Student: A valine sits on a helix of the target, offering a greasy patch among alanines, a threonine and a glutamate. The protein is a reactive intermediate/imine deaminase from an unclassified Microbacterium, and the binder is a nanobody.

Target: MGDITYLGAREDRNFTPAVIAGGLVHVSGQASVDLETGAIISGTFEEEMRRCVANLETLLVAAGSSLRHVVRIGAFVTAEDQIPEYNRIYRELFAHPRPARTTWVSPLESVKVELDAVAVLARP

Starting nanobody: QVQLQESGGGLVQAGGSLRLSCAASGRTLKNRPVGWFRQAPGKEREFVAAILWSLGIMNYADSVKGRFTISRDNAKNTVYLQMNSLKPEDTAVYYCAAPPQRGTPETSYYWGQGTQVTVSS

Co-folded model of the target and the binder:
Amino acid sequence: MGDITYLGAREDRNFTPAVIAGGLVHVSGQASVDLETGAIISGTFEEEMRRCVANLETLLVAAGSSLRHVVRIGAFVTAEDQIPEYNRIYRELFAHPRPARTTWVSPLESVKVELDAVAVLARP
Amino acid sequence: QVQLQESGGGLVQAGGSLRLSCAASGRTLKNRPVGWFRQAPGKEREFVAAILWSLGIMNYADSVKGRFTISRDNAKNTVYLQMNSLKPEDTAVYYCAAPPQRGTPETSYYWGQGTQVTVSS
């Protein structure tokens, strides 16, 4: 296992925030939360999505990557009528060329949107 | 605007130690990653280490693992790089860097002016 790095792993966490393996960074699903406390910060869809992506970026940069190095996004939104706003904000936050993407409409407990990501390392 | 100031560089013999500091003015770096990078003459700038204090994340380049330790003093808004067992190949200008605003995808890092580390054999 010499080539796998588990960033932020703790025995009391159900998941690792970011895992580096094979030149890729795998980021666990992010939502509109305070990263330090885990507390949900509720808001409009736009506020929650911008915070969600800011949390993704924070983990990516800590892992030696960036939003522009993202190659895949998995996204969950809670309703189909959110898709137009989701796409508008998404196009603003992810510059061309954009990553591969799957978007699901699915229940989320207390948030309006959740994203995970796979990225390449910014440097070899 | 955040301003970053490195200090602690100098000349040291191989096997020696130095501690670099990166002081931030204006804004707290508590919930933002802070990284150290270095650039040797004729080479591209390379990643050395990063800390995201709020999640307890410390990440290191393979070339420095076990020798360098990154840490943070939140009260002083300062990030440190403790460099032990220094080698001539660690000779470089060391920069600290922090991303500026959340949600901005690229090229917006704040960089310090750099501090020279020279390791003589």

How do they meet?

Tutor: Every structure and binding outcome here is a computer prediction, with nothing measured. Numbering runs sequentially along each chain, without an antibody scheme. That valine is the target's V61, on a helix with E57, T58 and A62. All three nanobody CDR loops touch this helix, and CDR2 also reaches the target's L7 and L35.

Student: Taking this nanobody as the parent sequence, what does L55F+I57T do?

Tutor: It scores far below the parent. In CDR2, L55 packs against the target's L35 and L59, and I57 against its L7 and G8. The design has no reliable pose. A bulkier ring and a smaller, polar threonine could each disturb this hydrophobic packing.

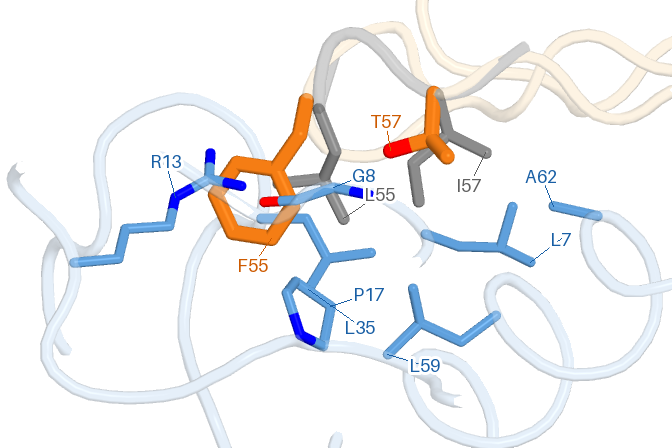
L55F+I57T laid onto the parent's pose near target L7, L35 and L59, with old side chains gray, new ones orange and target residues blue. Only one of the repeated predictions is pictured each time, with dashes for its possible hydrogen bonds; a bond that most other predictions lack is treated as absent in the text.

Student: What about K30Y+L55F?

Tutor: Predicted affinity decreases sharply, and the placement is uncertain. K30 in CDR1 forms a salt bridge with the target's E36, which tyrosine cannot do. With L55 also changed, neither replacement can be singled out.

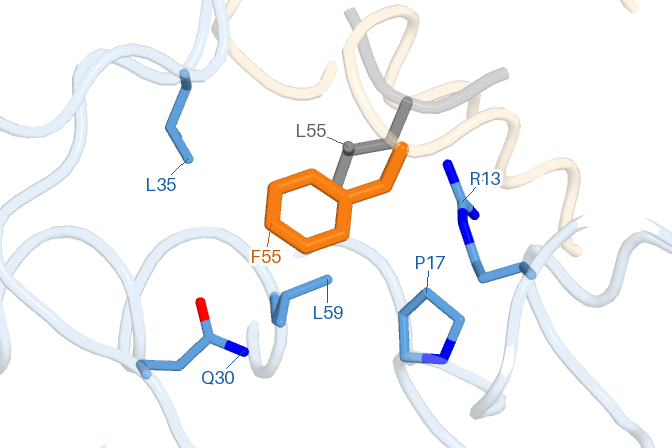
L55F near target P17, L35 and L59.

Student: And P33V, in CDR1?

Tutor: It is a better predicted binder and becomes the parent sequence. Like proline, valine rests on the target's T58, V61 and A62. Since the partners are unchanged, I can only infer a snugger fit or a more accommodating backbone.

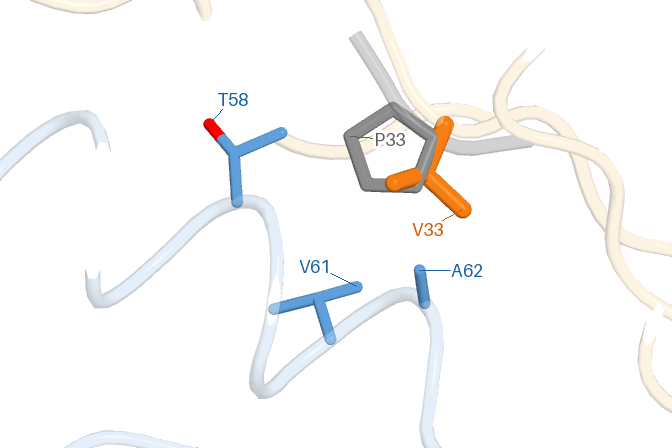
P33V beside target T58, V61 and A62.

Student: How does V33I compare?

Tutor: It is predicted to be highly damaging. Isoleucine is just one carbon larger, yet valine's seat on the target's T58, V61 and A62 gives way to an uncertain pose. This suggests very little spare room against the helix.

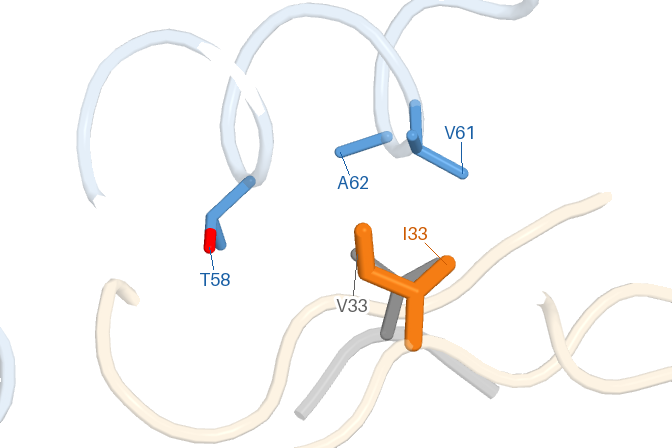
V33I beside target T58, V61 and A62.

Student: What happens with G56N?

Tutor: The design is predicted to bind worse. This CDR2 glycine only grazes the target's G8, and asparagine finds no lasting partner. Contacts explain little here, though glycine may allow a turn that asparagine makes less easily.

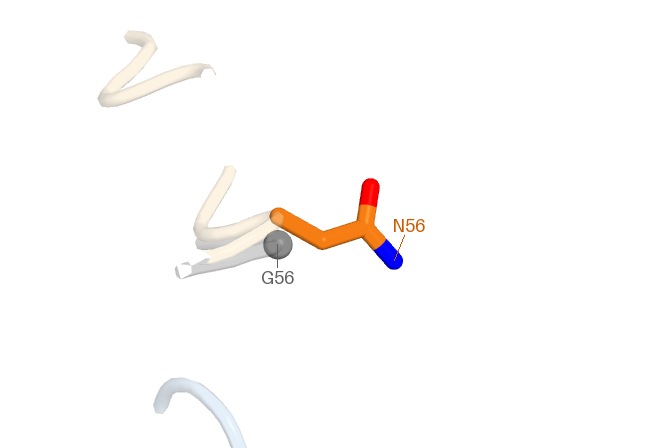
G56N, with no target residue close enough to be drawn.

Student: And L55R?

Tutor: It scores far below the parent. In the current parent, leucine lies against the target's L59, while arginine yields no dependable pose. A long, charged side chain probably suits that hydrophobic spot poorly.

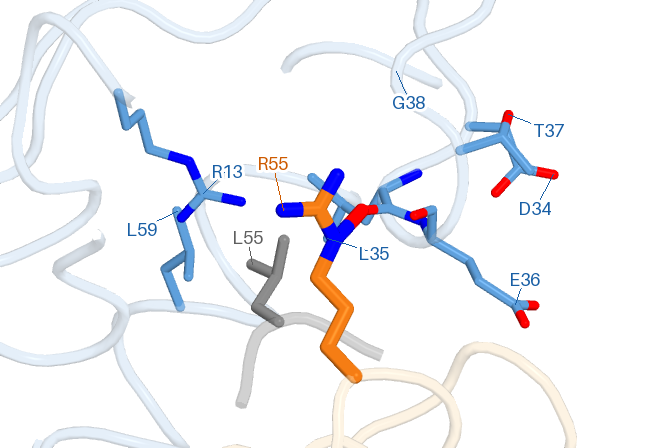
L55R near target R13, L35, E36 and L59.

Student: What does K30R+I57L give?

Tutor: A poorer predicted binder. Arginine keeps lysine's salt bridge to the target's E36 and adds another to D34. Leucine keeps isoleucine's contact with the target's L7 and also touches G8. The contacts don't explain the decrease, and show that added interactions need not help.

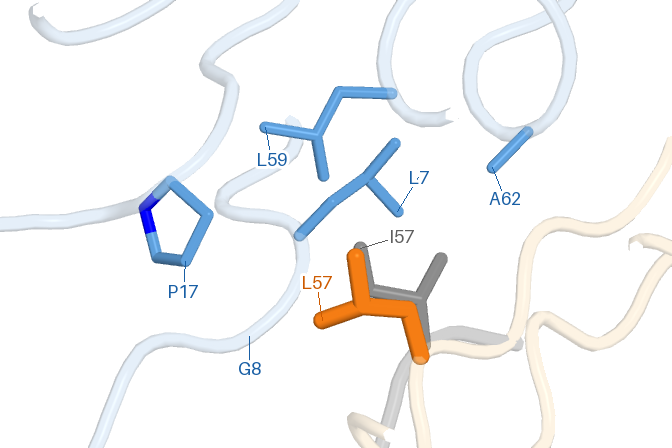
I57L near target L7, G8 and A62.

Student: How about L55D?

Tutor: Predicted affinity decreases steeply, with no trustworthy pose. Aspartate puts a short, charged group where leucine meets the target's L59. Since both charges fare badly, losing hydrophobic character is a plausible shared cause.

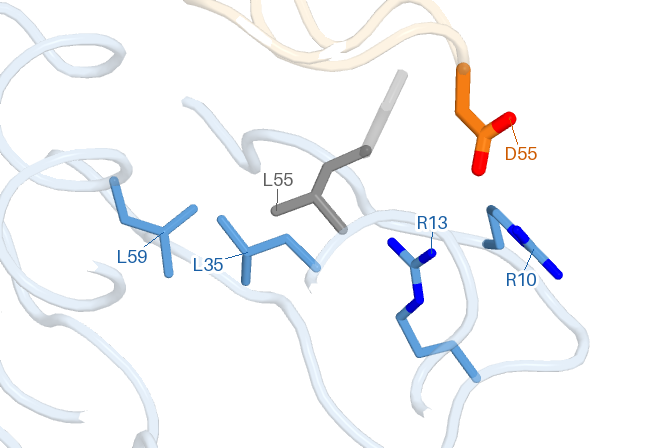
L55D laid onto the parent's pose near target R13, L35 and L59.

Student: And K30Y+V33T?

Tutor: The pair is predicted to bind much worse, and its position is unresolved. Tyrosine cannot keep the salt bridge to the target's E36. Threonine resembles valine in shape but brings a hydroxyl to the spot facing the target's T58, V61 and A62. Either could be costly.

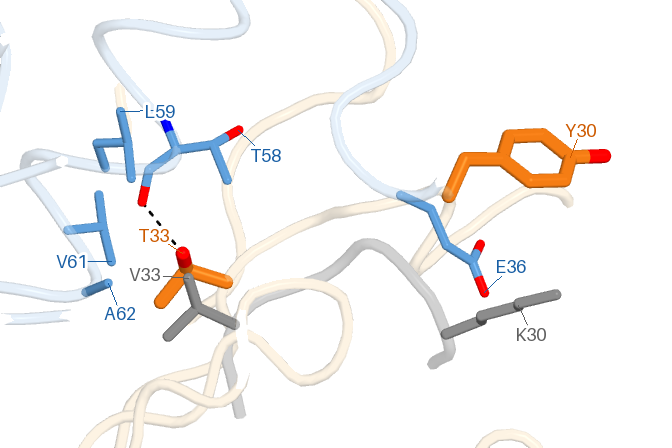
K30Y+V33T near target E36, T58, V61 and A62.

Student: What comes of L55N+Y109L?

Tutor: It scores below the parent. Asparagine loses leucine's contact with the target's L59 and only brushes L35 and E36. In CDR3, Y109 skims the target's V61, whereas leucine meets S66. The nanobody shifts, bringing its F47, A50 and P99 against the target's G64, A62 and E57 respectively, apparently without making up the loss.

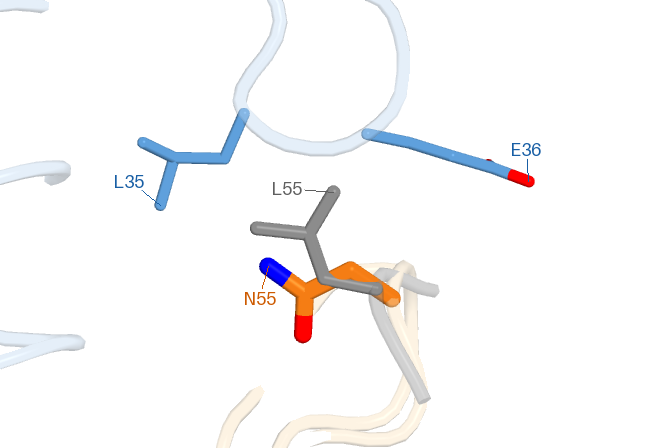
L55N near target L35 and E36, with the old binder laid onto the new pose.

Student: And L55W+M58S, both in CDR2?

Tutor: That is a poorer predicted binder, with no reliable placement. Tryptophan may be too bulky for leucine's place by the target's L59. M58 hardly reaches the target's L7, but shortening it to serine could matter too.

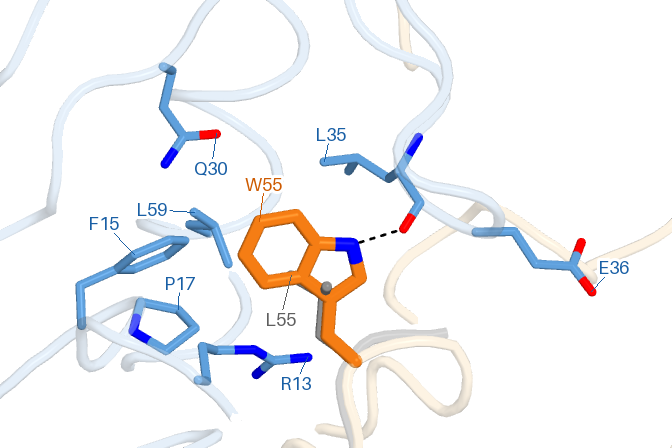
L55W near target F15, P17, L35 and L59.

Student: What about Y109D?

Tutor: It is predicted to be tolerated, scoring about level, and the parent stays. Tyrosine only skims the target's V61 and aspartate has no steady partner, so this parent seems to depend little on the ring.

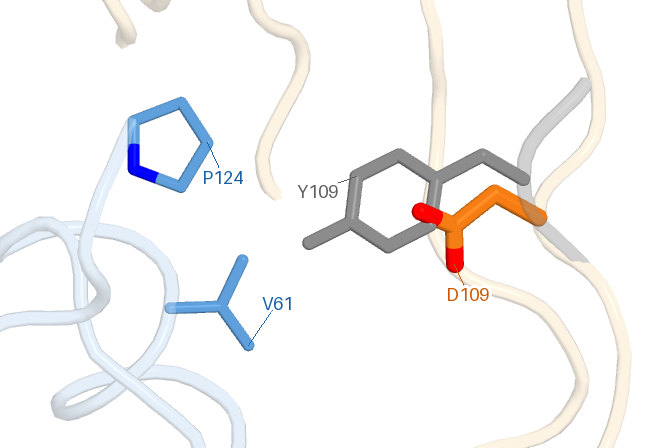
Y109D near target V61 and P124.

Student: How does V33W+R102W fare?

Tutor: Predicted affinity decreases greatly, and no clear pose emerges. R102 in CDR3 lies against the target's A54, and V33 against its T58, V61 and A62. Crowding is plausible, since even isoleucine is damaging at position 33, but the tryptophans' effects cannot be separated.

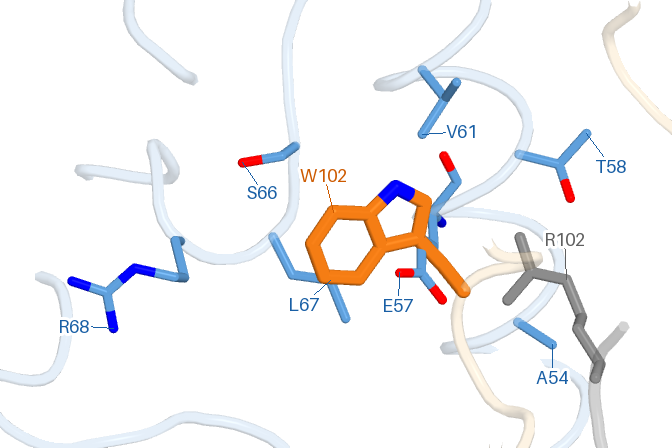
R102W laid onto the parent's pose near target A54, E57 and V61.

Student: And N31D+L55F?

Tutor: It is predicted to bind worse, again without a dependable pose. N31 in CDR1 lightly touches the target's D34, E36 and T58, so aspartate might be repelled by the acids. Phenylalanine might also fit poorly by the target's L59, though it never appears alone.

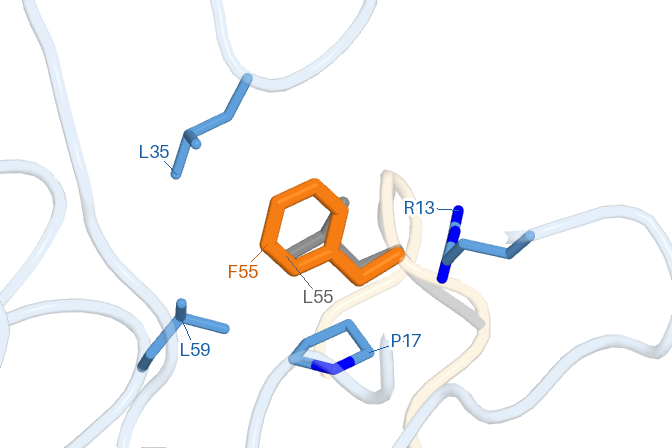
L55F near target R13, P17, L35 and L59.

Student: What does M58V+R102H do?

Tutor: Predicted affinity is essentially unchanged, so the parent is kept. Valine, like methionine, just grazes the target's L7. Histidine retains arginine's contact with the target's A54, reaches L93 and hydrogen-bonds to E57. Arginine therefore seems dispensable, although the new contacts bring the pair no net gain.

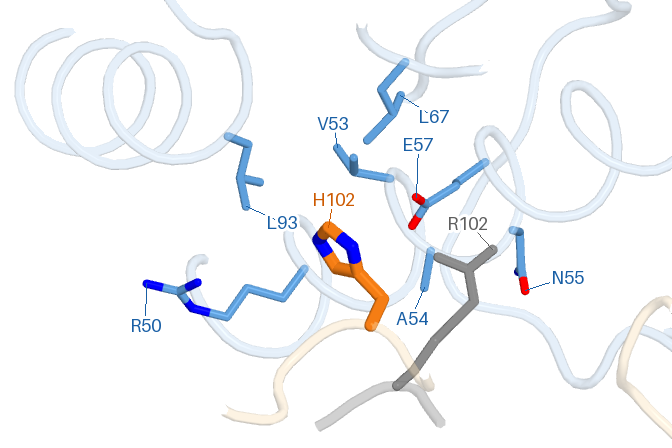
R102H near target A54, E57 and L93.

Student: And L52I+P99H?

Tutor: It scores far above the parent and takes its place. In CDR2, isoleucine keeps leucine's packing on the target's T58 and A62. In CDR3, P99 has no steady contact in the parent, while histidine lies against the target's E57 and V61. The framework joins in: F47 meets the target's G64 and K65 hydrogen-bonds to its T5, though D62 nears the like-charged target D3. L55 loses touch with the target's L59. Broader coverage of the helix may explain the gain, but neither replacement can take sole credit.

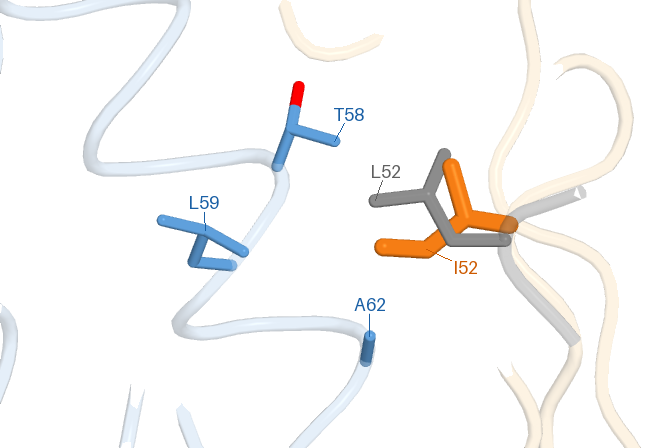
L52I beside target T58, L59 and A62.

Student: What about K30Y+N31A?

Tutor: It is a much poorer predicted binder than the new parent. Neither position holds a steady target contact before or after. Elsewhere, the nanobody's R32 gains a hydrogen bond to the target's N55, but Q101's packing and R102's backbone hydrogen bond with the target's E57 disappear. The effect may be indirect, with a change in CDR1 unsettling CDR3.

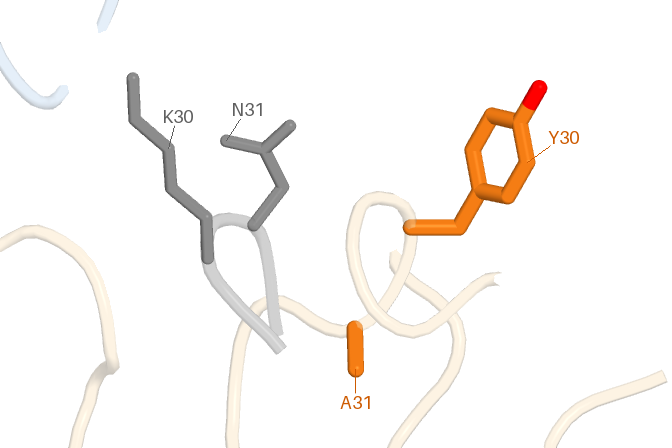
K30Y+N31A with the old binder laid onto the new pose and no target residue close enough to be drawn.

Student: Which design comes out best overall?

Tutor: P33V+L52I+P99H, which is predicted to bind far better than the starting nanobody and has a confidently modelled interface.

Its sequence is: QVQLQESGGGLVQAGGSLRLSCAASGRTLKNRVVGWFRQAPGKEREFVAAIIWSLGIMNYADSVKGRFTISRDNAKNTVYLQMNSLKPEDTAVYYCAAHPQRGTPETSYYWGQGTQVTVSS

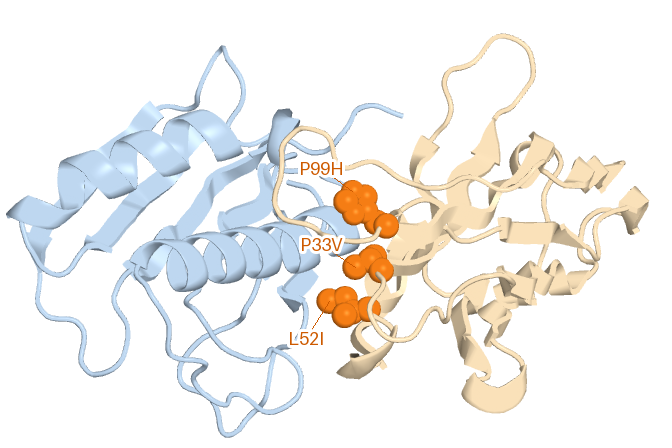
The final complex, with the target pale blue, the binder pale orange and side chains that differ from the start as orange spheres.

Student: So what does this target want from a binder?

Tutor: The predictions favor close coverage of the target's helix at E57, T58, V61 and A62. On the nanobody, that means a compact hydrophobic valine at 33, with isoleucine at 52 and histidine at 99 favored as a pair. CDR3 surrounds the target's E57, including backbone hydrogen bonds from R102 and G103, while N59 in CDR2 hydrogen-bonds to the backbone of the target's A62 and A63.

Beside the helix, they favor keeping L55 and I57 for hydrophobic packing on the target's L35 and L7, with glycine between them. Positions 58, 102 and 109 appear more forgiving, at least before L52I+P99H.

Avoid extra bulk at 33 and charge at 55. Polar or aromatic residues at 55, and replacements of K30, also belong to poorer predicted binders, though always alongside another change.